Student: A tryptophan sits on a strand of this target, a DUF2004 domain-containing protein from unclassified Bacteroidota, in a site rich in acidic residues.

The target sequence is MEIKVKNGIDNLLFGASRELVEKTLGKFDKEYFDDDGNILYQYNKLKLTLTFYKDEGFKLAYIQCSSNEITLFGEKIIGKDLEGVFKLLEEKEISDFEYEDYDSFETYTNEDNWLVLNIEYGEVNEIEIGVIINDDDEYEWKV

The starting 65-residue minibinder is MSLFRPMIKKSRKALFSVLRFVEENPDLDNIEEIAVEKLEKQGMSEQALKRAKKIVLKRIRELQQ

Modelled complex:
């Protein structure tokens, strides 16, 4: 299961409809709404949470995953040491992460790629990616 | 709160400061231009700035309805 920074996960790309997601992944385990009215789908076996933006016609816009089966640039990163992950990302020209400490977990965020690494016990335990905004100030939908 | 992920705390603070300004001054002439200029001076990353602009402009338009 490959995380594609700025693009999506496997063949599910940013901009996908809820109907396409359900056709591809099956029925979600949980559906809920955030404070902005966006819809979130949770897939427990895949450890995957998908967010659909209300203001964009509920297009797939954000992906969170903690499955140890995920890959980033072809490498498994869940449970990998942080130095090794940053070396991989730097080779792909993704650098300049901002560190934040939230007591029970830590994050490293690259805002320009809309990418977050969630850290517990010195290891990556979750990855988050989102759709970016292009130079015309529009979301860069991939479908 | 998915619209703010993955904004770092610095970017969120800048965004909320401008949102407060807009909410306190909904009838100010040229409020859209003024709000965008305020965001541009916050030292935000390019993606955070683009995201914040969309959020602030939407809020202004809601207040003017």

How does it meet that tryptophan?

Tutor: Binder P6, M7, Q47 and R51 surround it, at target position W114. The binder mainly uses its N-terminal loop and third helix. All structures and binding effects here are computed, not measured.

Student: Is R5E/R51E predicted to bind more weakly than the starting design, or more strongly?

Tutor: Far more weakly, most likely. Binder R5 forms a salt bridge with target E128, while R51 lies against target W114 and I133 and hydrogen-bonds to the V131 backbone. The variant has no reliable placement. Two charge reversals plausibly make this acidic surface repel it.

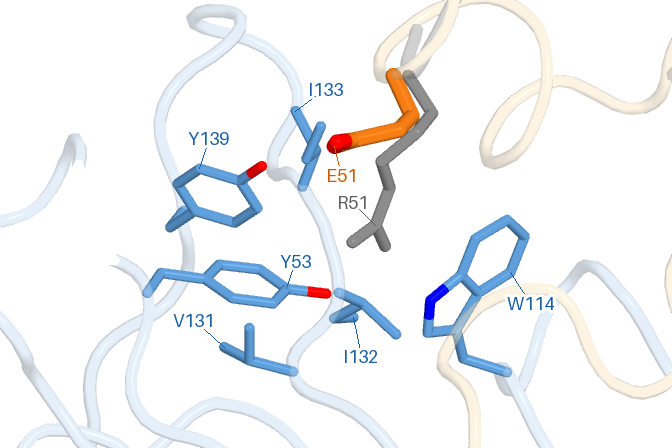
R51E overlaid on the earlier pose near target W114, V131 and I133, with the old side chain gray, the new one orange and target residues blue. Throughout, dashed lines are the polar contacts of just the one model drawn; the text counts only contacts that most of the models share.

Student: Is K50Y/R51F enhancing, neutral or detrimental?

Tutor: Detrimental, by prediction. Both rings find target I133, and F51 also touches W114 and Y139. But binder position 50 gives up its salt bridge to target D135, and the hydrogen bonds to the N134 and V131 backbones disappear. Aromatic packing apparently cannot replace those polar links.

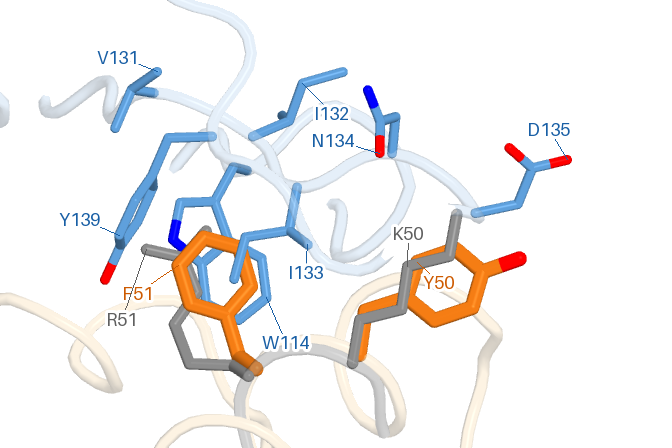
K50Y/R51F beside target W114, I133, D135 and Y139.

Student: Does R5L/I8L loosen the binder's predicted hold?

Tutor: Yes, the modelled hold is reduced. Binder L8 keeps isoleucine's contacts with target E98, E100, T109 and E111, whereas L5 loses both Y62 and E128. That makes position 5 the likelier cause.

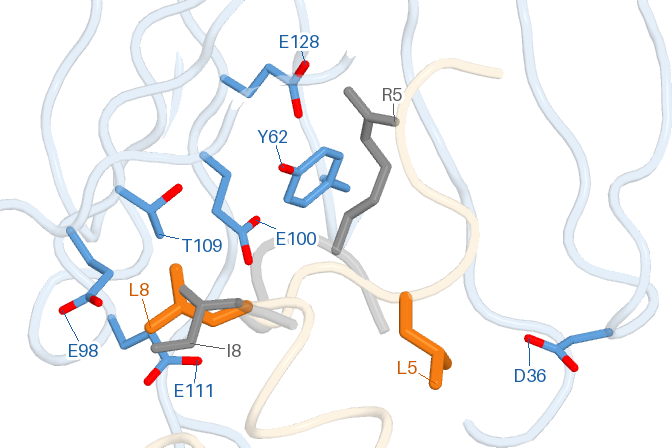
R5L/I8L among target Y62, E98, T109, E111 and E128.

Student: How would you characterise S2A/R5Q?

Tutor: Essentially unchanged predicted binding. Binder A2 lacks serine's hydrogen bonds to target D34 and Y53. Q5 loses the salt bridge but stays against target Y62, and its backbone bonds to W114, perhaps compensating. The starting design remains the running best.

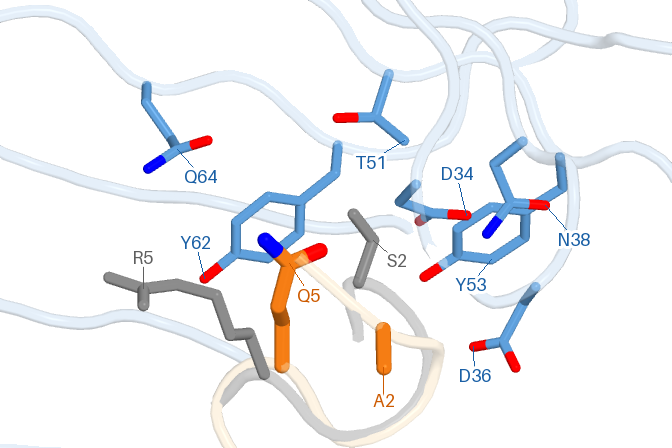
S2A/R5Q near target D34, D36, Y53 and Y62.

Student: Is P6S/Q47Y expected to be weaker or stronger?

Tutor: Much weaker, most likely, with no dependable docked arrangement. Binder P6 rests on target Y62 and W114. Q47 nestles among target E111, D112, W114 and I132 and bonds to the I133 backbone. Tyrosine may be too bulky there, though neither swap is isolated.

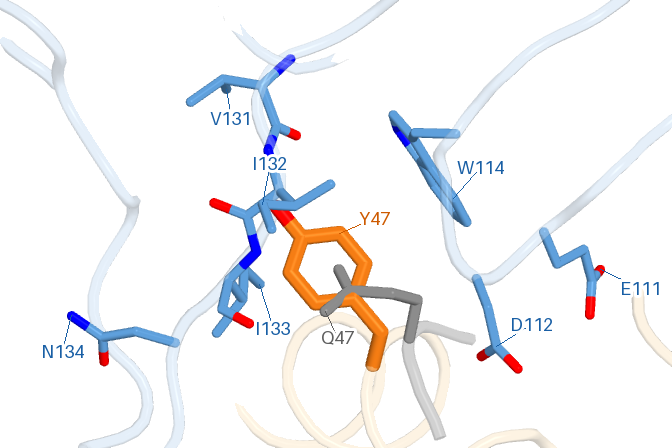
Q47Y overlaid on the earlier pose near target E111, W114, I132 and I133.

Student: How would you classify P6G/R51N?

Tutor: Enhancing, in the prediction, so it becomes the running best. Binder G6 trades proline's packing for a backbone hydrogen bond to target Y62, which glycine's flexibility may allow. N51 loses the bond to target V131 but still touches W114 and I133. The credit belongs to the pair.

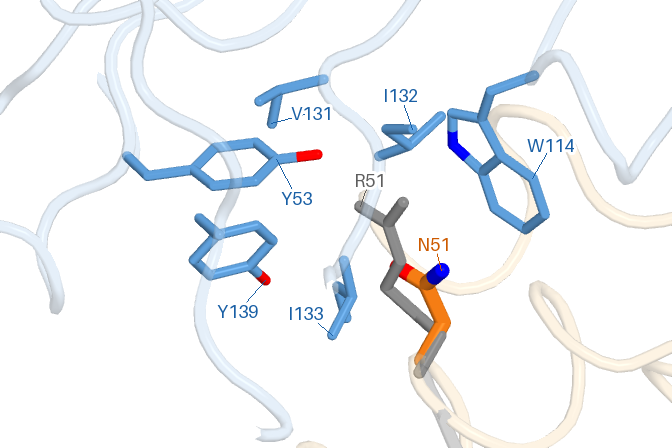
R51N beside target W114, V131 and I133.

Student: Does M1V/K50R reduce the modelled hold?

Tutor: No, the computed hold is about the same, and neither swap is kept. Binder M1 only grazes target D35 and D36, so valine has little to lose. R50 preserves lysine's salt bridge to target D135, suggesting that either long, positive side chain serves.

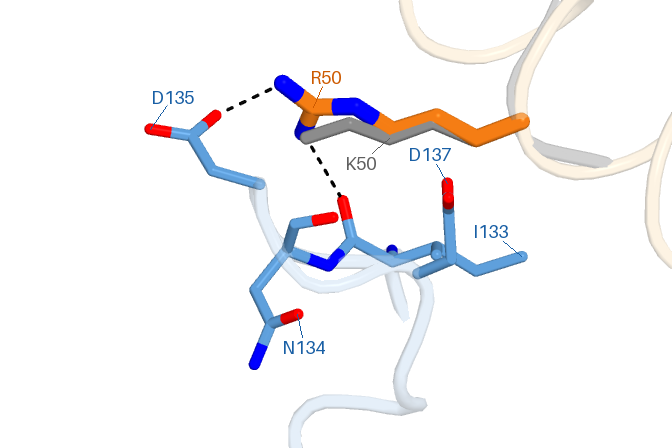
K50R beside target I133, N134 and D135.

Student: What is the outcome of R5M/K50Q?

Tutor: Severely impaired predicted binding, with no convincing position on the target. In the running best, binder R5 leans on target Y62 and K50 pairs with D135. Both replacements are fairly long but uncharged, so the attraction to this acidic site probably fades.

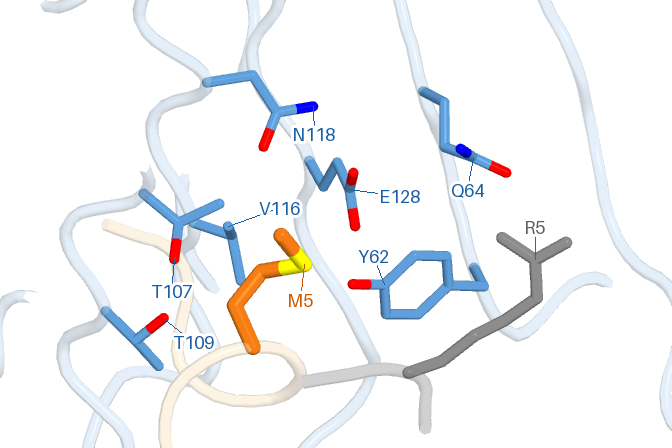
R5M overlaid on the earlier pose near target Y62, Q64 and E128.

Student: Is I8S/N51Q expected to bind more weakly or more strongly?

Tutor: More strongly, most likely, making it the running best. Binder S8 keeps the backbone bond to target E111 and adds one from its hydroxyl, a natural partner for a carboxylate. Q51, one carbon longer than asparagine, regains the bond to the target V131 backbone while staying on W114 and I133. Either or both could account for the gain.

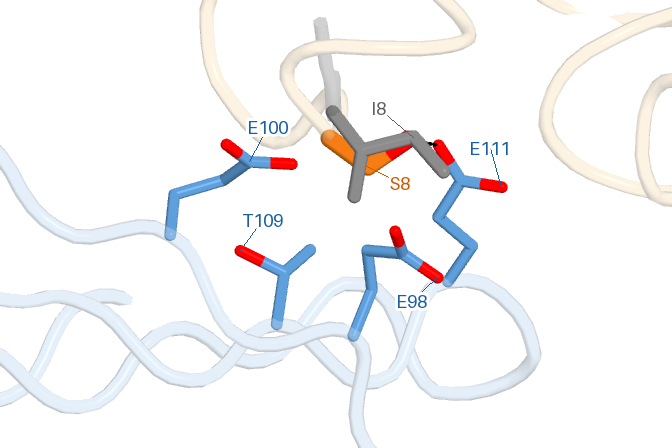
I8S among target E98, E100, T109 and E111.

Student: Where does L3E/M7F fall: enhancing, neutral or detrimental?

Tutor: It is predicted to be enhancing, and both swaps carry forward. Binder F7 replaces methionine against target W114, where two aromatic rings may pack well. E3 exchanges leucine's contacts with target D36 for a hydrogen bond to N38 and packing on Y53. It also sits near the like charges of target D34, D36 and D55, so it may be merely tolerated.

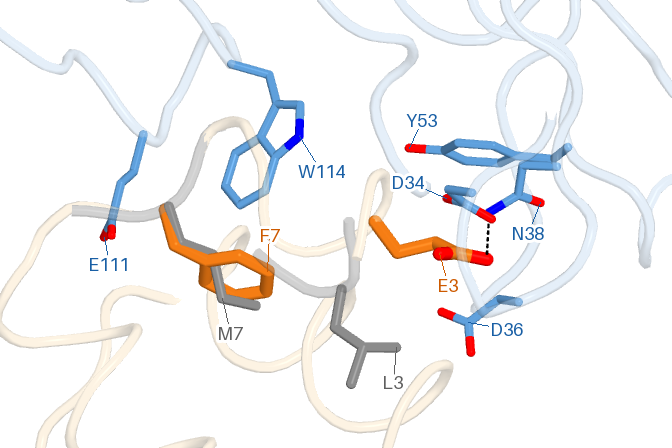
L3E/M7F near target D36, N38, Y53 and W114.

Student: Does G6I/K58H weaken the predicted hold?

Tutor: Yes, the modelled hold drops sharply, and the binder docks differently. Binder G6's bond to target Y62 and K58's salt bridge to D55 vanish, and neither replacement finds a lasting partner. Branched isoleucine may restrict the loop, while histidine is shorter than lysine and mostly uncharged.

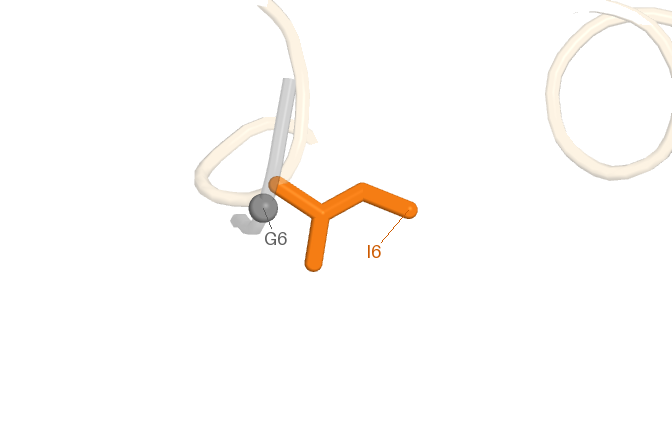
G6I with the old binder overlaid on the variant's pose and no target residues drawn.

Student: How does K54E/K58S turn out?

Tutor: Predicted binding is greatly impaired, again in a changed orientation. Binder K54 lies along target I133 and Y139 and bonds to the D137 backbone, while K58 pairs with D55. Neither E54 nor S58 holds a contact. Reversing one positive charge and removing another probably unseats the helix.

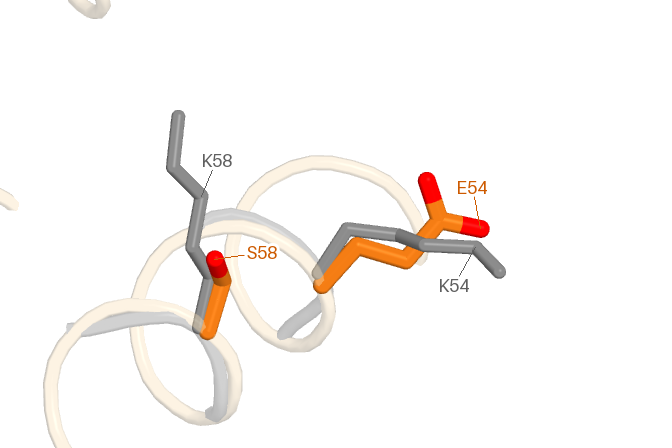
K54E/K58S with the old binder overlaid on the variant's pose and no target residues drawn.

Student: Is R12V/K53W predicted to be weaker than the running best, or stronger?

Tutor: Probably neither; roughly equal, so it is not kept. Binder R12's hydrogen bond to target Y102 goes, as does K53's faint touch on D137, and neither new residue engages the target. Both positions look peripheral.

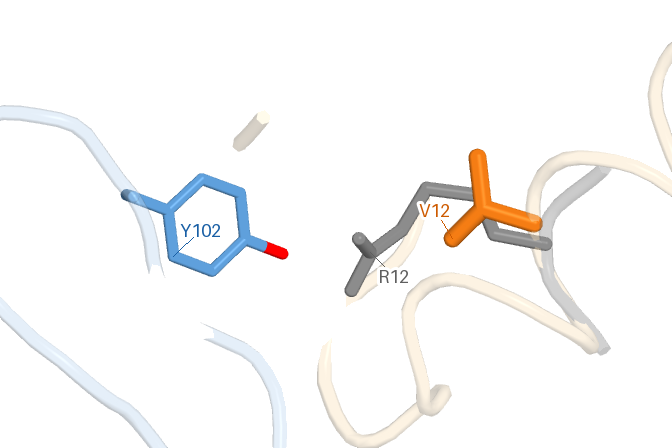
R12V beside target Y102.

Student: What class does R12V/A48H belong in?

Tutor: Strongly detrimental, by prediction. Binder V12 again loses target Y102, but that is tolerated alongside K53W, so suspicion falls on A48H. Alanine just brushes target E111 and W114, whereas histidine presses on both. It may crowd that spot, although the contacts alone don't explain so large a drop.

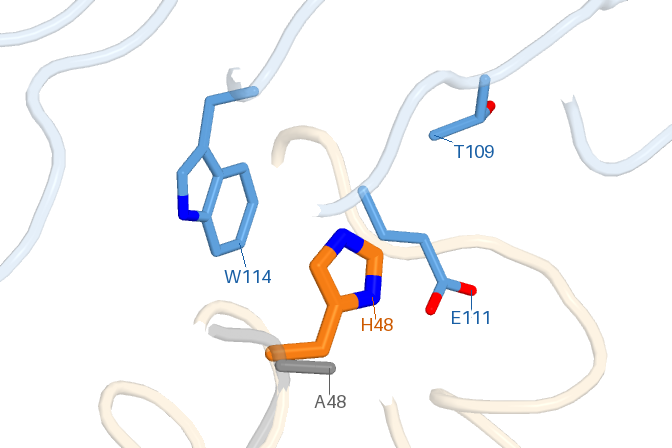
A48H beside target T109, E111 and W114.

Student: Does R5I/S45H lessen the computed hold?

Tutor: Yes, the expected hold is reduced. Binder I5 still touches target Y62 but loses arginine's hydrogen bond to Q64 and salt bridge to E128. H45 rests against target E111 without serine's hydrogen bond. Both swaps sacrifice polar links, which plausibly explains the decline.

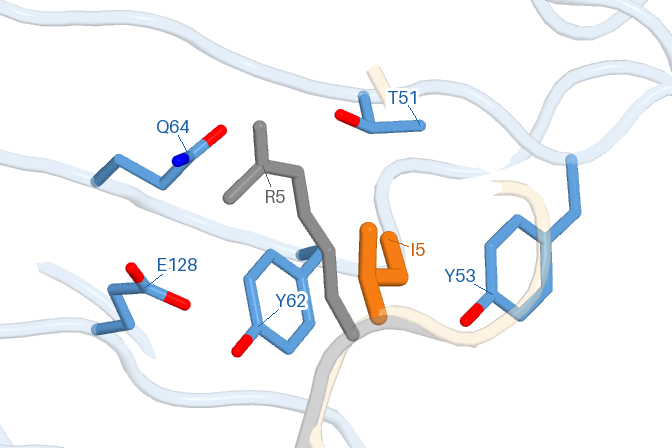
R5I near target Y62, Q64 and E128.

Student: How would you describe the effect of R5H/K50T?

Tutor: Heavily impaired computed binding, with the binder placed differently. Binder H5 leaves target Y62, Q64 and E128 and only skims Y102. T50 keeps none of lysine's contacts with target I133, N134 and D135. Both side chains probably lack the reach and charge for those salt bridges.

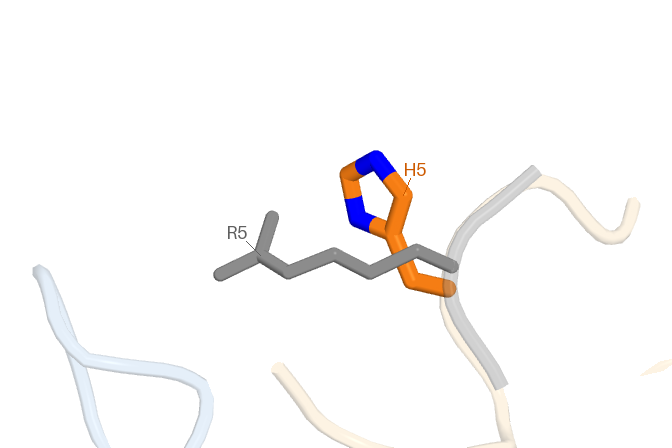
R5H with the old binder overlaid on the variant's pose and no target residues drawn.

Student: Is R5E/E46I predicted to bind more weakly or more strongly?

Tutor: Far more weakly, most likely, and no trustworthy complex emerges. Replacing binder E46 removes a like charge near target D135, which should help in principle. But E5 puts an acid where arginine pairs with target E128. Both designs containing R5E fare badly, which points toward that reversal.

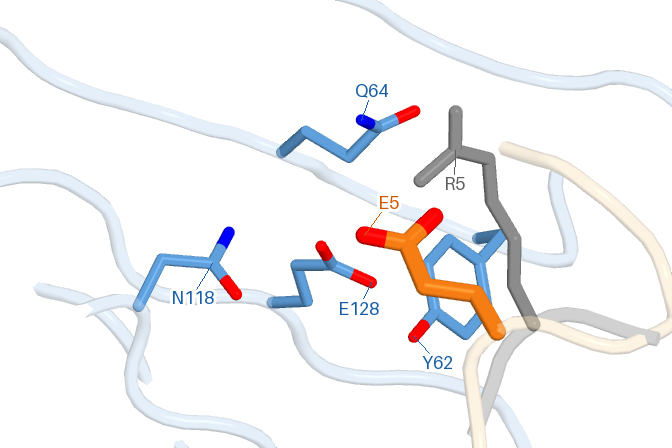
R5E overlaid on the earlier pose near target Y62, Q64 and E128.

Student: Which design is best overall?

Tutor: The one carrying L3E/P6G/M7F/I8S/R51Q relative to the start. It is predicted to bind far better, with a confidently modelled interface.

Its sequence is MSEFRGFSKKSRKALFSVLRFVEENPDLDNIEEIAVEKLEKQGMSEQALKQAKKIVLKRIRELQQ

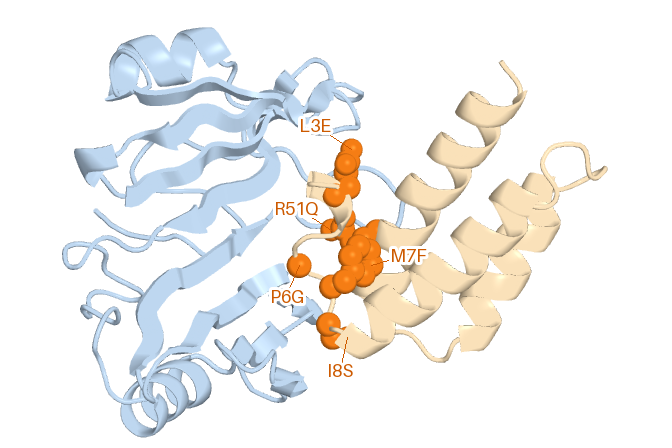
The final complex, with the target pale blue, the binder pale orange and side chains that differ from the start as orange spheres.

Student: What does this target want from a binder?

Tutor: The predictions favor a close fit around target W114, made by binder F7, Q47 and Q51, with both glutamines also bonding to the backbone of the target's V131 to I133 loop. They favor glycine at binder position 6, its backbone bonded to target Y62, and small hydroxyl side chains at 8, 11 and 45 facing target E111.

Around that centre, they favor long, positive binder side chains: R5 for target E128, lysine or arginine at 50 for D135, K54 along I133 and Y139, and K58 for D55. Glutamine at 5 is tolerated in one pairing, E3 shows that an acid can fit at the edge, and positions 1, 12 and 53 seem permissive.

They disfavor acids at binder positions 5, 51 and 54, hydrophobic replacements at 5, loss of charge at 50 or 58, and added bulk at 6, 47 or 48. Since the swaps come in pairs, each single-position preference remains an inference.